Client: The target is a 5'-deoxynucleotidase from Euryarchaeota, with this sequence: MKELLLEALKLKSLPRTGWIRAGIENPESVAAHSWGVAWLCMILCPKELNKLKVLEMALIHDLAEVRIGDITPYDGIDVAEKHKMESAAFVEMTEPLYNRQHLRNLWNEQSAEADFVKQMDKLDMALQAQEYGGLEEFIDSALQVLINPVHRELARP

The starting minibinder is: GEEEEEEEEGREEHQELKAEAYAMALEIVKKHEAGELTEEDVRDQQKKFREFMEEVKKNPILNDEQKEFLDKLAAFYAPNLKLYMKRLQ

Folding the sequences together gives this model.
């Protein structure tokens, strides 16, 4: 239990790989990003979705990165293999937790809530890119995924 | 095994259909942003989404959870299309 809690909290000091590769000197941590996603989820979640579930998903969505790192498209690993690596790490990390089954159910869920969190993940990236400045490729990437016109307007400088 | 292969095939089909639904949604929002969206575009898109969901319901590779997700995704798009139609009128 305690060892996992300490390991998970290392996300607070794990920098986002995409920002490092873009040359950002003091990039946000994975934990800061996860907080940003949860914040956007809290503000923008439609009434039809389960807000508690969405917030829980946002908090755990990058948990496995503490073990496997922030794998990017440039690492040469396809999406399905990345997901398998992340899922295996997530199962191992959650094994000592009392609520492991709940967390694993959230991790594997293919639902509208999960998709909304992925939309907020892209919006957080676009907003952070605007804050750093000069990162149009990240904003353009988000606009390939964001489908809500309000979110797309927020994603643009 | 055979069960794992079927789940993998279903996951792959689900992702492809999800990508198709998102592409349809992106098409409409991009036309709107370009000032090119017409009432006919919105009506055609409403028809495309209805036909898409009918094919999803009949898809034998998808499990019930995957079909429910795609149904909910389409239900989120319908209010947006209604809003666009109202603004165009």
């Amino acid at each position: 239990m305690k060892e996992l809690l300490l390991e998970a909290l290392k996300l607070k000091s794990l920098p986002r790989t995409g920002w490092i590769r873009a040359g950002i000197e003091n990039p946000e941590s994975v934990a800061a990003h996860s907080w940003g996603v949860a914040w956007l989820c809290m503000i923008l979640c439609p009434k039809e979705l389960n807000k508690l579930k969405v917030l829980e998903m946002a908090l755990i969505h990058d948990l496995a990165e503490v073990r496997i790192g922030d794998i990017t498209p440039y690492d040469g690993i396809d999406v399905a293999e990345k997901h398998k690596m992340e899922s295996a790490a997530f199962v191992e990390m959650t094994e000592p937790l009392y609520n492991r089954q709940h967390l694993r159910n959230l991790w594997n869920e293919q639902s509208a809530e999960a998709d909304f969190v992925k939309q907020m993940d892209k919006l957080d990236m676009a907003l952070q890119a605007q804050e750093y400045g000069g990162l149009e490729e990240f904003i353009d990437s988000a606009l390939q995924v964001l489908i809500n016109p309000v979110h797309r307007e927020l994603a643009r400088p | 095994g055979e069960e794992e292969e079927e789940e993998e095939e279903g996951r792959e089909e689900h992702q492809e259909l999800k990508a198709e639904a998102y592409a349809m949604a992106l098409e409409i929002v991009k036309k709107h942003e370009a000032g090119e969206l017409t009432e006919e575009d919105v009506r055609d898109q409403q028809k495309k989404f209805r036909e898409f969901m009918e094919e999803v319901k009949k898809n034998p590779i998808l499990n019930d959870e995957q079909k429910e997700f795609l149904d909910k995704l389409a239900a989120f798009y319908a209010p947006n299309l209604k809003l666009y139609m109202k603004r165009l009128q």

Consultant: All structures and binding effects here are computed predictions, not experimental measurements.

Client: In the first round, p.Tyr22Leu would impair recognition of the target. True?

Consultant: True, recognition is predicted to suffer. The edit swaps an aromatic ring and its hydroxyl for a smaller aliphatic group in the binder's first helix. Neither version has a reliable placement on the target, so no contact explains the drop. The starting sequence remains the working design.

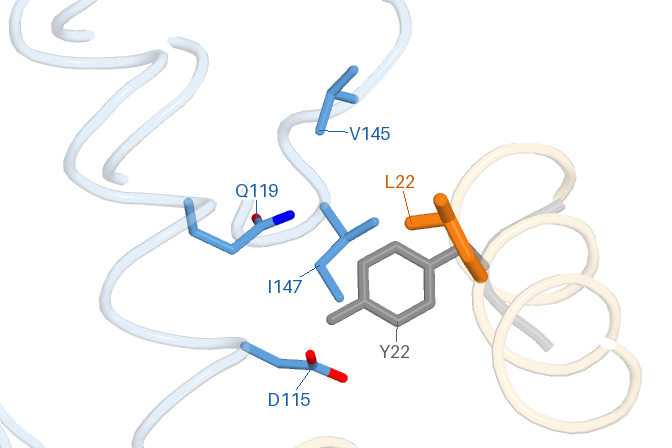
Close-up of p.Tyr22Leu, with the old side chain gray, the new one orange, and target Asp115, Gln119, Val145 and Ile147 blue. Throughout, dashed lines are the polar contacts of just the one model drawn; the description keeps to bonds found in a majority of the models.

Client: After p.Tyr22Gly/p.Leu26Pro/p.Glu33Leu, does the binder bind more or less avidly?

Consultant: Less avidly, the prediction suggests, so the edits are dropped. All lie in the first helix, and the docking remains uncertain. Glycine and proline both tend to destabilize helices, a plausible cause, but no single edit can be blamed.

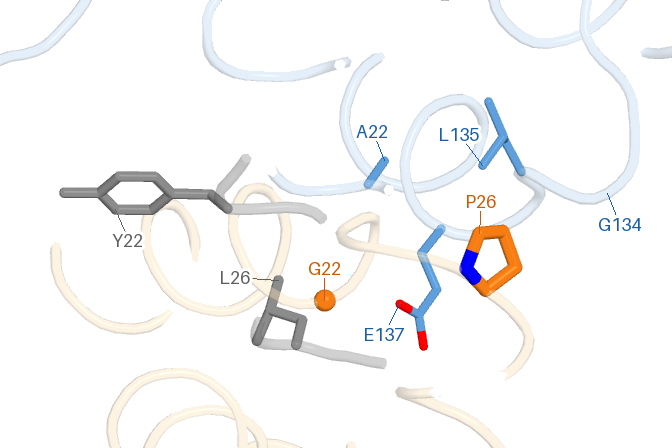
The p.Leu26Pro and p.Tyr22Gly edits near target Ala22, Gly134, Leu135 and Glu137, with the old binder overlaid on the new pose.

Client: What is the expected outcome of p.Arg11Ser?

Consultant: Binding is likely comparable, and the working design stands. A long, positive side chain early in the first helix becomes small and neutral, but the binder still has no dependable position.

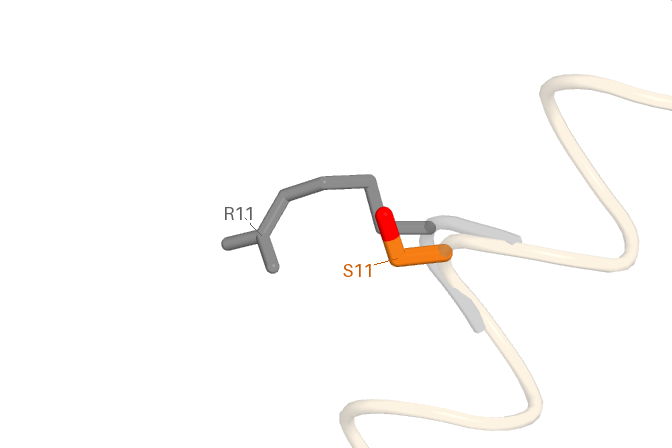
The p.Arg11Ser edit, with the old binder overlaid on the new pose and no target residue near enough to draw.

Client: Would it be true to say p.Phe76Trp impairs recognition?

Consultant: No, predicted recognition stays about steady. A larger ring in the third helix does not settle how the binder sits, and Phe76 stays.

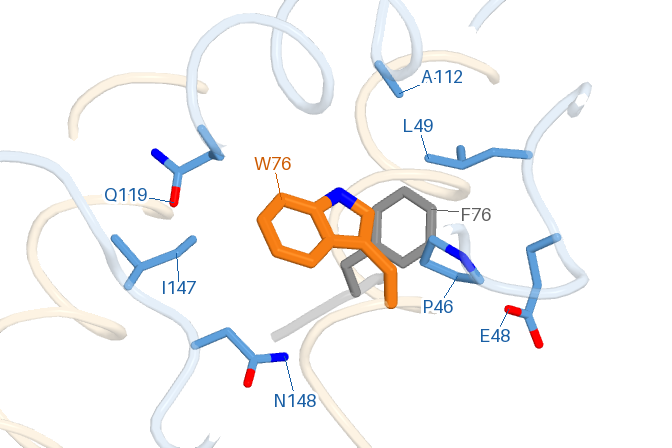
The p.Phe76Trp edit with target Pro46, Glu48, Leu49, Ala112, Gln119, Ile147 and Asn148.

Client: Is binding more or less avid after p.Lys18Arg/p.Leu26Ile/p.Val29Glu?

Consultant: Less avid, as modelled, and the set is discarded. Along the first helix, position 18 stays positive, position 26 gains a branch near the backbone, and position 29 turns from hydrophobic to acidic. With no trustworthy pose, the cause remains open.

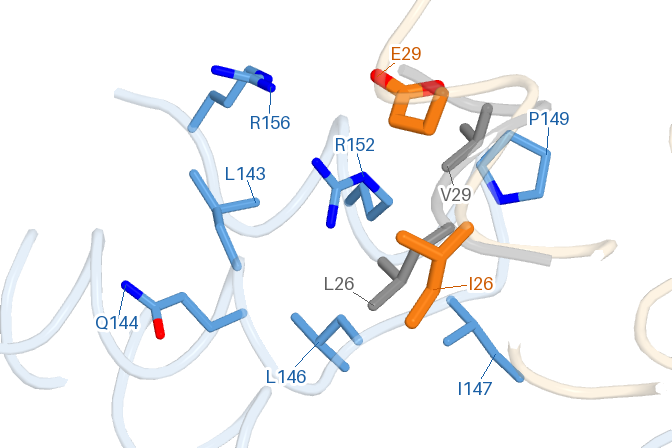
The p.Val29Glu and p.Leu26Ile edits with target residues including Gln144, Ile147, Pro149, Arg152 and Arg156.

Client: How is p.Phe69Leu expected to compare with the working design?

Consultant: Binding is likely impaired, so Phe69 stays. This third-helix position loses its ring while remaining hydrophobic. The placement is again too uncertain for contacts to give a reason.

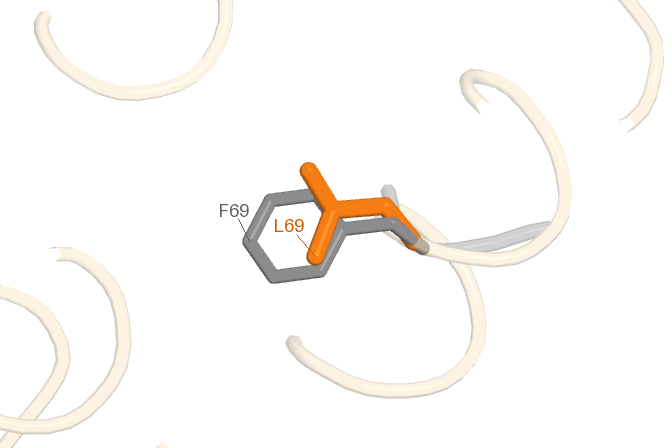
The p.Phe69Leu edit, with the old binder overlaid on the new pose and no target residue within drawing range.

Client: Suppose I say p.Lys18Gln/p.Tyr22Phe/p.Phe76Trp impairs recognition. True?

Consultant: True, by the prediction, and none is kept. The binder loses a charge at 18 and a hydroxyl at 22, and its docking is still unresolved. Trp76 alone makes little difference, which casts suspicion on the other edits or on the combination.

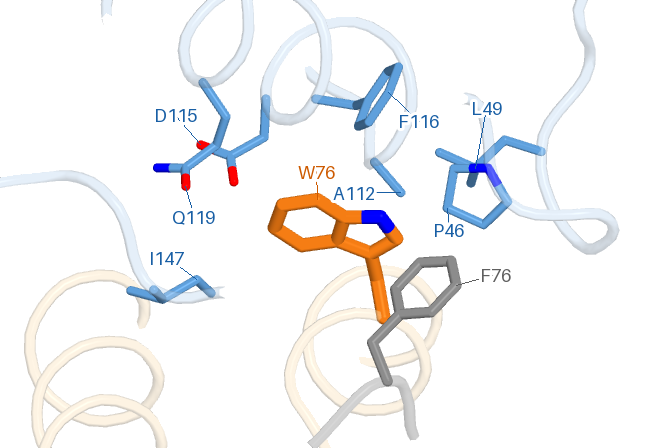
The p.Phe76Trp edit with target Pro46, Leu49, Ala112, Asp115, Phe116, Gln119 and Ile147.

Client: Does p.Phe69His make the binder more or less avid?

Consultant: Far more avid, the prediction indicates, and it enters the working design. The binder now takes up a well-defined position. Its His69 nestles against the target's Gln110 and Ser111 loop, hydrogen-bonding to their backbone and to Asp115 in the adjoining helix.

Histidine's ring nitrogens can donate and accept hydrogen bonds, which the side chains of phenylalanine and leucine cannot. I infer that this polar spot needs such a partner, and that the directional bonds help anchor the binder.

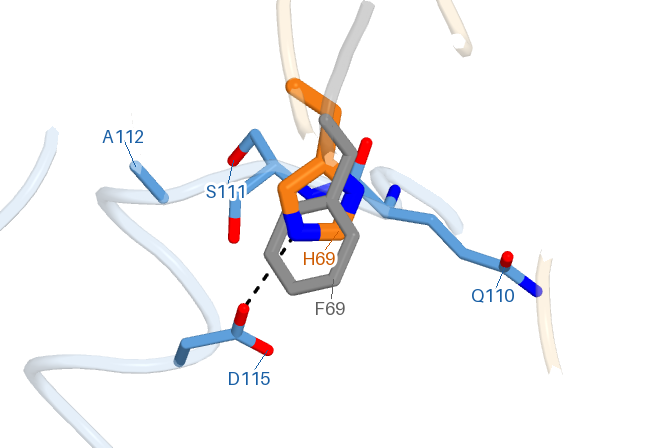
The p.Phe69His edit with target Gln110, Ser111, Ala112 and Asp115.

Client: What binding outcome is expected from p.Glu33Val?

Consultant: It is likely to be severely impaired, so Glu33 stays. From the first helix, that glutamate rests against target Arg152 and forms salt bridges with Arg152 and Arg156. Valine, short and uncharged, only grazes Arg152.

Other contacts shift too. Binder His69 loses its bond to target Asp115, and binder Lys30 its bond to Gln144, while gains such as binder Phe76 meeting Phe116 fail to compensate. The arginines appear to need an acidic partner.

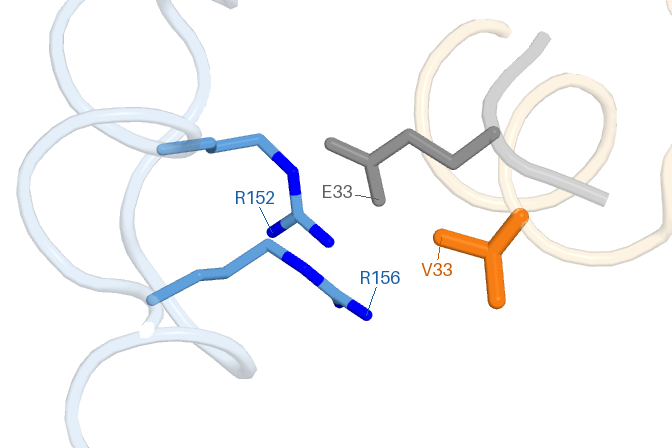
The p.Glu33Val edit with target Arg152 and Arg156.

Client: True or not: p.Leu73Val would impair recognition?

Consultant: Not true; computed recognition is about the same. Either side chain at this third-helix position merely brushes target Asp115, so there is probably little to lose. Binder Tyr22 gains a hydrogen bond to Asp115 without a clear benefit, and the working design keeps Leu73.

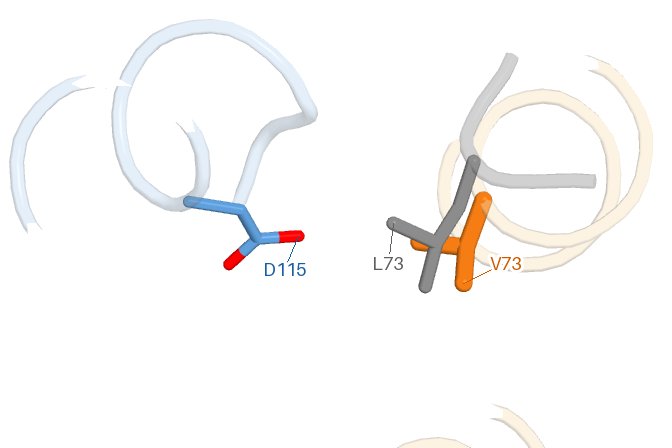
The p.Leu73Val edit with target Asp115.

Client: After p.Val29Ile, is binding more or less avid?

Consultant: Less avid, in the model, so Val29 stays. In the first helix, valine lies against target Pro149 and Arg152. Isoleucine keeps Arg152 but trades Pro149 for Ile147, and binder Glu33, a turn away, stops packing against Arg152. The extra bulk may disturb that neighboring charged pair.

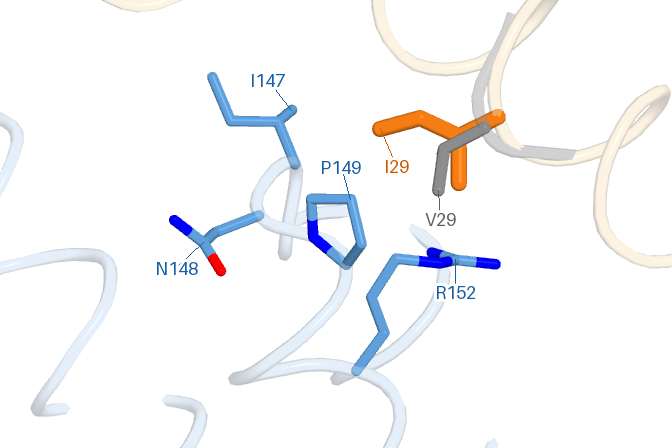
The p.Val29Ile edit with target Ile147, Asn148, Pro149 and Arg152.

Client: What is the forecast for p.Asn80Val against the working design?

Consultant: Binding is likely improved, and the edit is adopted. Asparagine, in the third helix, hardly reaches target Asn148 and Pro149, whereas valine sits against Ile147 and Asn148. A compact nonpolar group plausibly suits that loop better than an amide with no steady bonding partner.

Binder His14, Gln15 and Lys18 also pick up contacts with target Gln110, and a close approach between binder Lys18 and the like-charged target Lys118 disappears. These may contribute, although binder Val29 loses Pro149 and binder Lys30 loses its bond to Gln144.

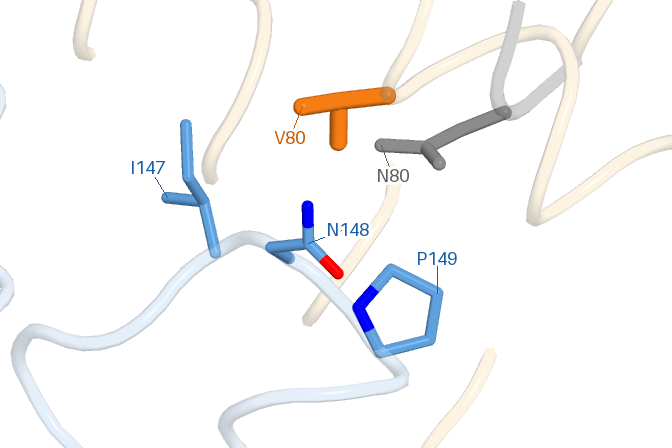
The p.Asn80Val edit with target Ile147, Asn148 and Pro149.

Client: Take the claim that p.Val29Ala/p.Lys57Arg/p.Phe76Tyr impairs recognition. Is it true?

Consultant: Not true; recognition is predicted to improve, and all three join the working design. Binder Ala29 gives up valine's contact with target Ile147 but keeps Arg152. Position 57, in the second helix, has no lasting target contact before or after. Binder Phe76 lies against target Leu49, Ala112 and Phe116, while Tyr76 keeps Phe116 and reaches Pro46 instead of the others.

Elsewhere, binder Tyr22 packs against and hydrogen-bonds to Asp115, and binder Leu26 meets Gln144, though the newly gained Gln110 contacts go. A smaller residue at 29 may let the helix settle, which would fit isoleucine's result, but the credit cannot be divided among the edits.

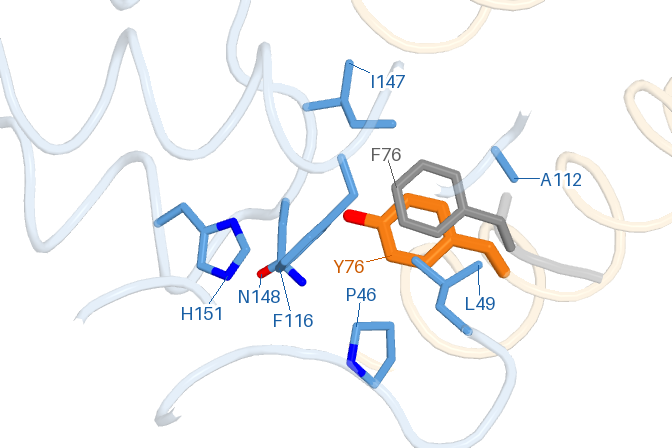
The p.Phe76Tyr edit with target residues including Pro46, Leu49, Ala112 and Phe116.

Client: With p.Tyr77Glu, does the binder hold on more or less avidly?

Consultant: Less avidly, it seems from the prediction, so Tyr77 stays. Both residues touch target Ile147 from the third helix, but a carboxylate is presumably a poorer neighbor for that hydrophobic side chain than a ring. Binder Tyr22 also loses its bond to target Asp115, and binder Lys72 stops packing against Glu113.

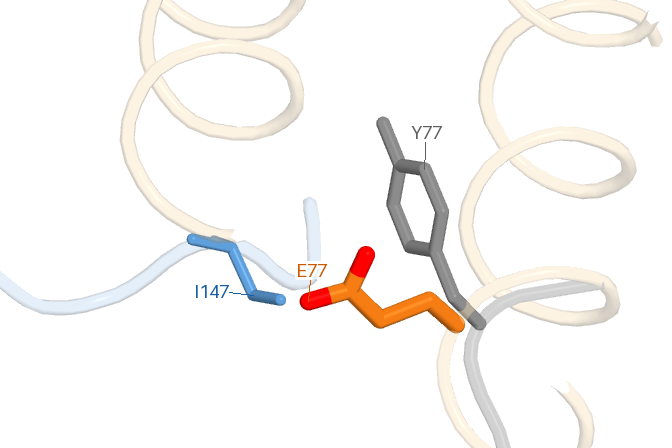
The p.Tyr77Glu edit with target Ile147.

Client: What outcome is expected for p.Gln15Val/p.Tyr22Leu/p.Arg87Val?

Consultant: Binding is likely much impaired, and the working design is unchanged. Binder Gln15 hydrogen-bonds to target Gln110, and Arg87, in the third helix, lies on Pro149 and forms a salt bridge with Glu153. Neither valine keeps a steady contact. Binder Tyr22 bonds to Asp115 and packs against it and Ile147, whereas leucine only skims Val145 and Ile147.

Binder Lys18 also trades its salt bridge with Asp115 for a hydrogen bond to Gln110, and His69 loses its bonds to the target backbone. Stripping these polar groups probably loosens the whole interface. Leu22 alone also fares worse in the starting sequence, but its share here is unknown.

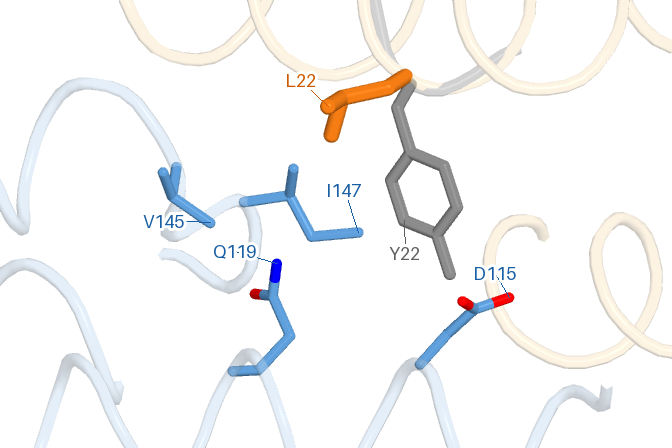
The p.Tyr22Leu edit with target Asp115, Gln119, Val145 and Ile147.

Client: Which design comes out best overall?

Consultant: The one carrying p.Val29Ala/p.Lys57Arg/p.Phe69His/p.Phe76Tyr/p.Asn80Val, which has a confidently modelled interface and far better predicted binding than the start. Its sequence is: GEEEEEEEEGREEHQELKAEAYAMALEIAKKHEAGELTEEDVRDQQKKFREFMEEVRKNPILNDEQKEHLDKLAAYYAPVLKLYMKRLQ

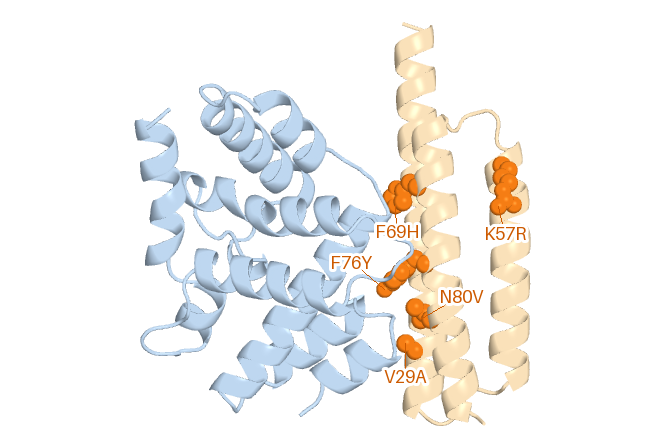
The whole final complex, with the target pale blue, the binder pale orange, and side chains that differ from the start as orange spheres.

Client: What does this target want from a binder?

Consultant: The predictions favor first and third helices that pair polar anchors with nonpolar packing. Single edits give the clearest support to histidine at 69, bonding to the target's Gln110 and Ser111 backbone and Asp115, and to glutamate at 33, facing Arg152 and Arg156.

Around the target's Ile147 to Pro149 stretch, they favor valine at binder position 80 and an aromatic ring at 77, alongside Ala25, Leu26, Leu83 and Tyr84. With less direct evidence, they favor a small residue at 29 and tyrosine at 76, against target Pro46 and Phe116. The favored design also pairs binder Gln15 with Gln110, Lys18 and Tyr22 with Asp115, Lys30 with Gln144, Lys72 with Glu113, and Arg87 with Glu153.

They disfavor purely hydrophobic replacements for the polar anchors, extra bulk at 29, an acid at 77 and, more tentatively, helix-breaking residues in the first helix.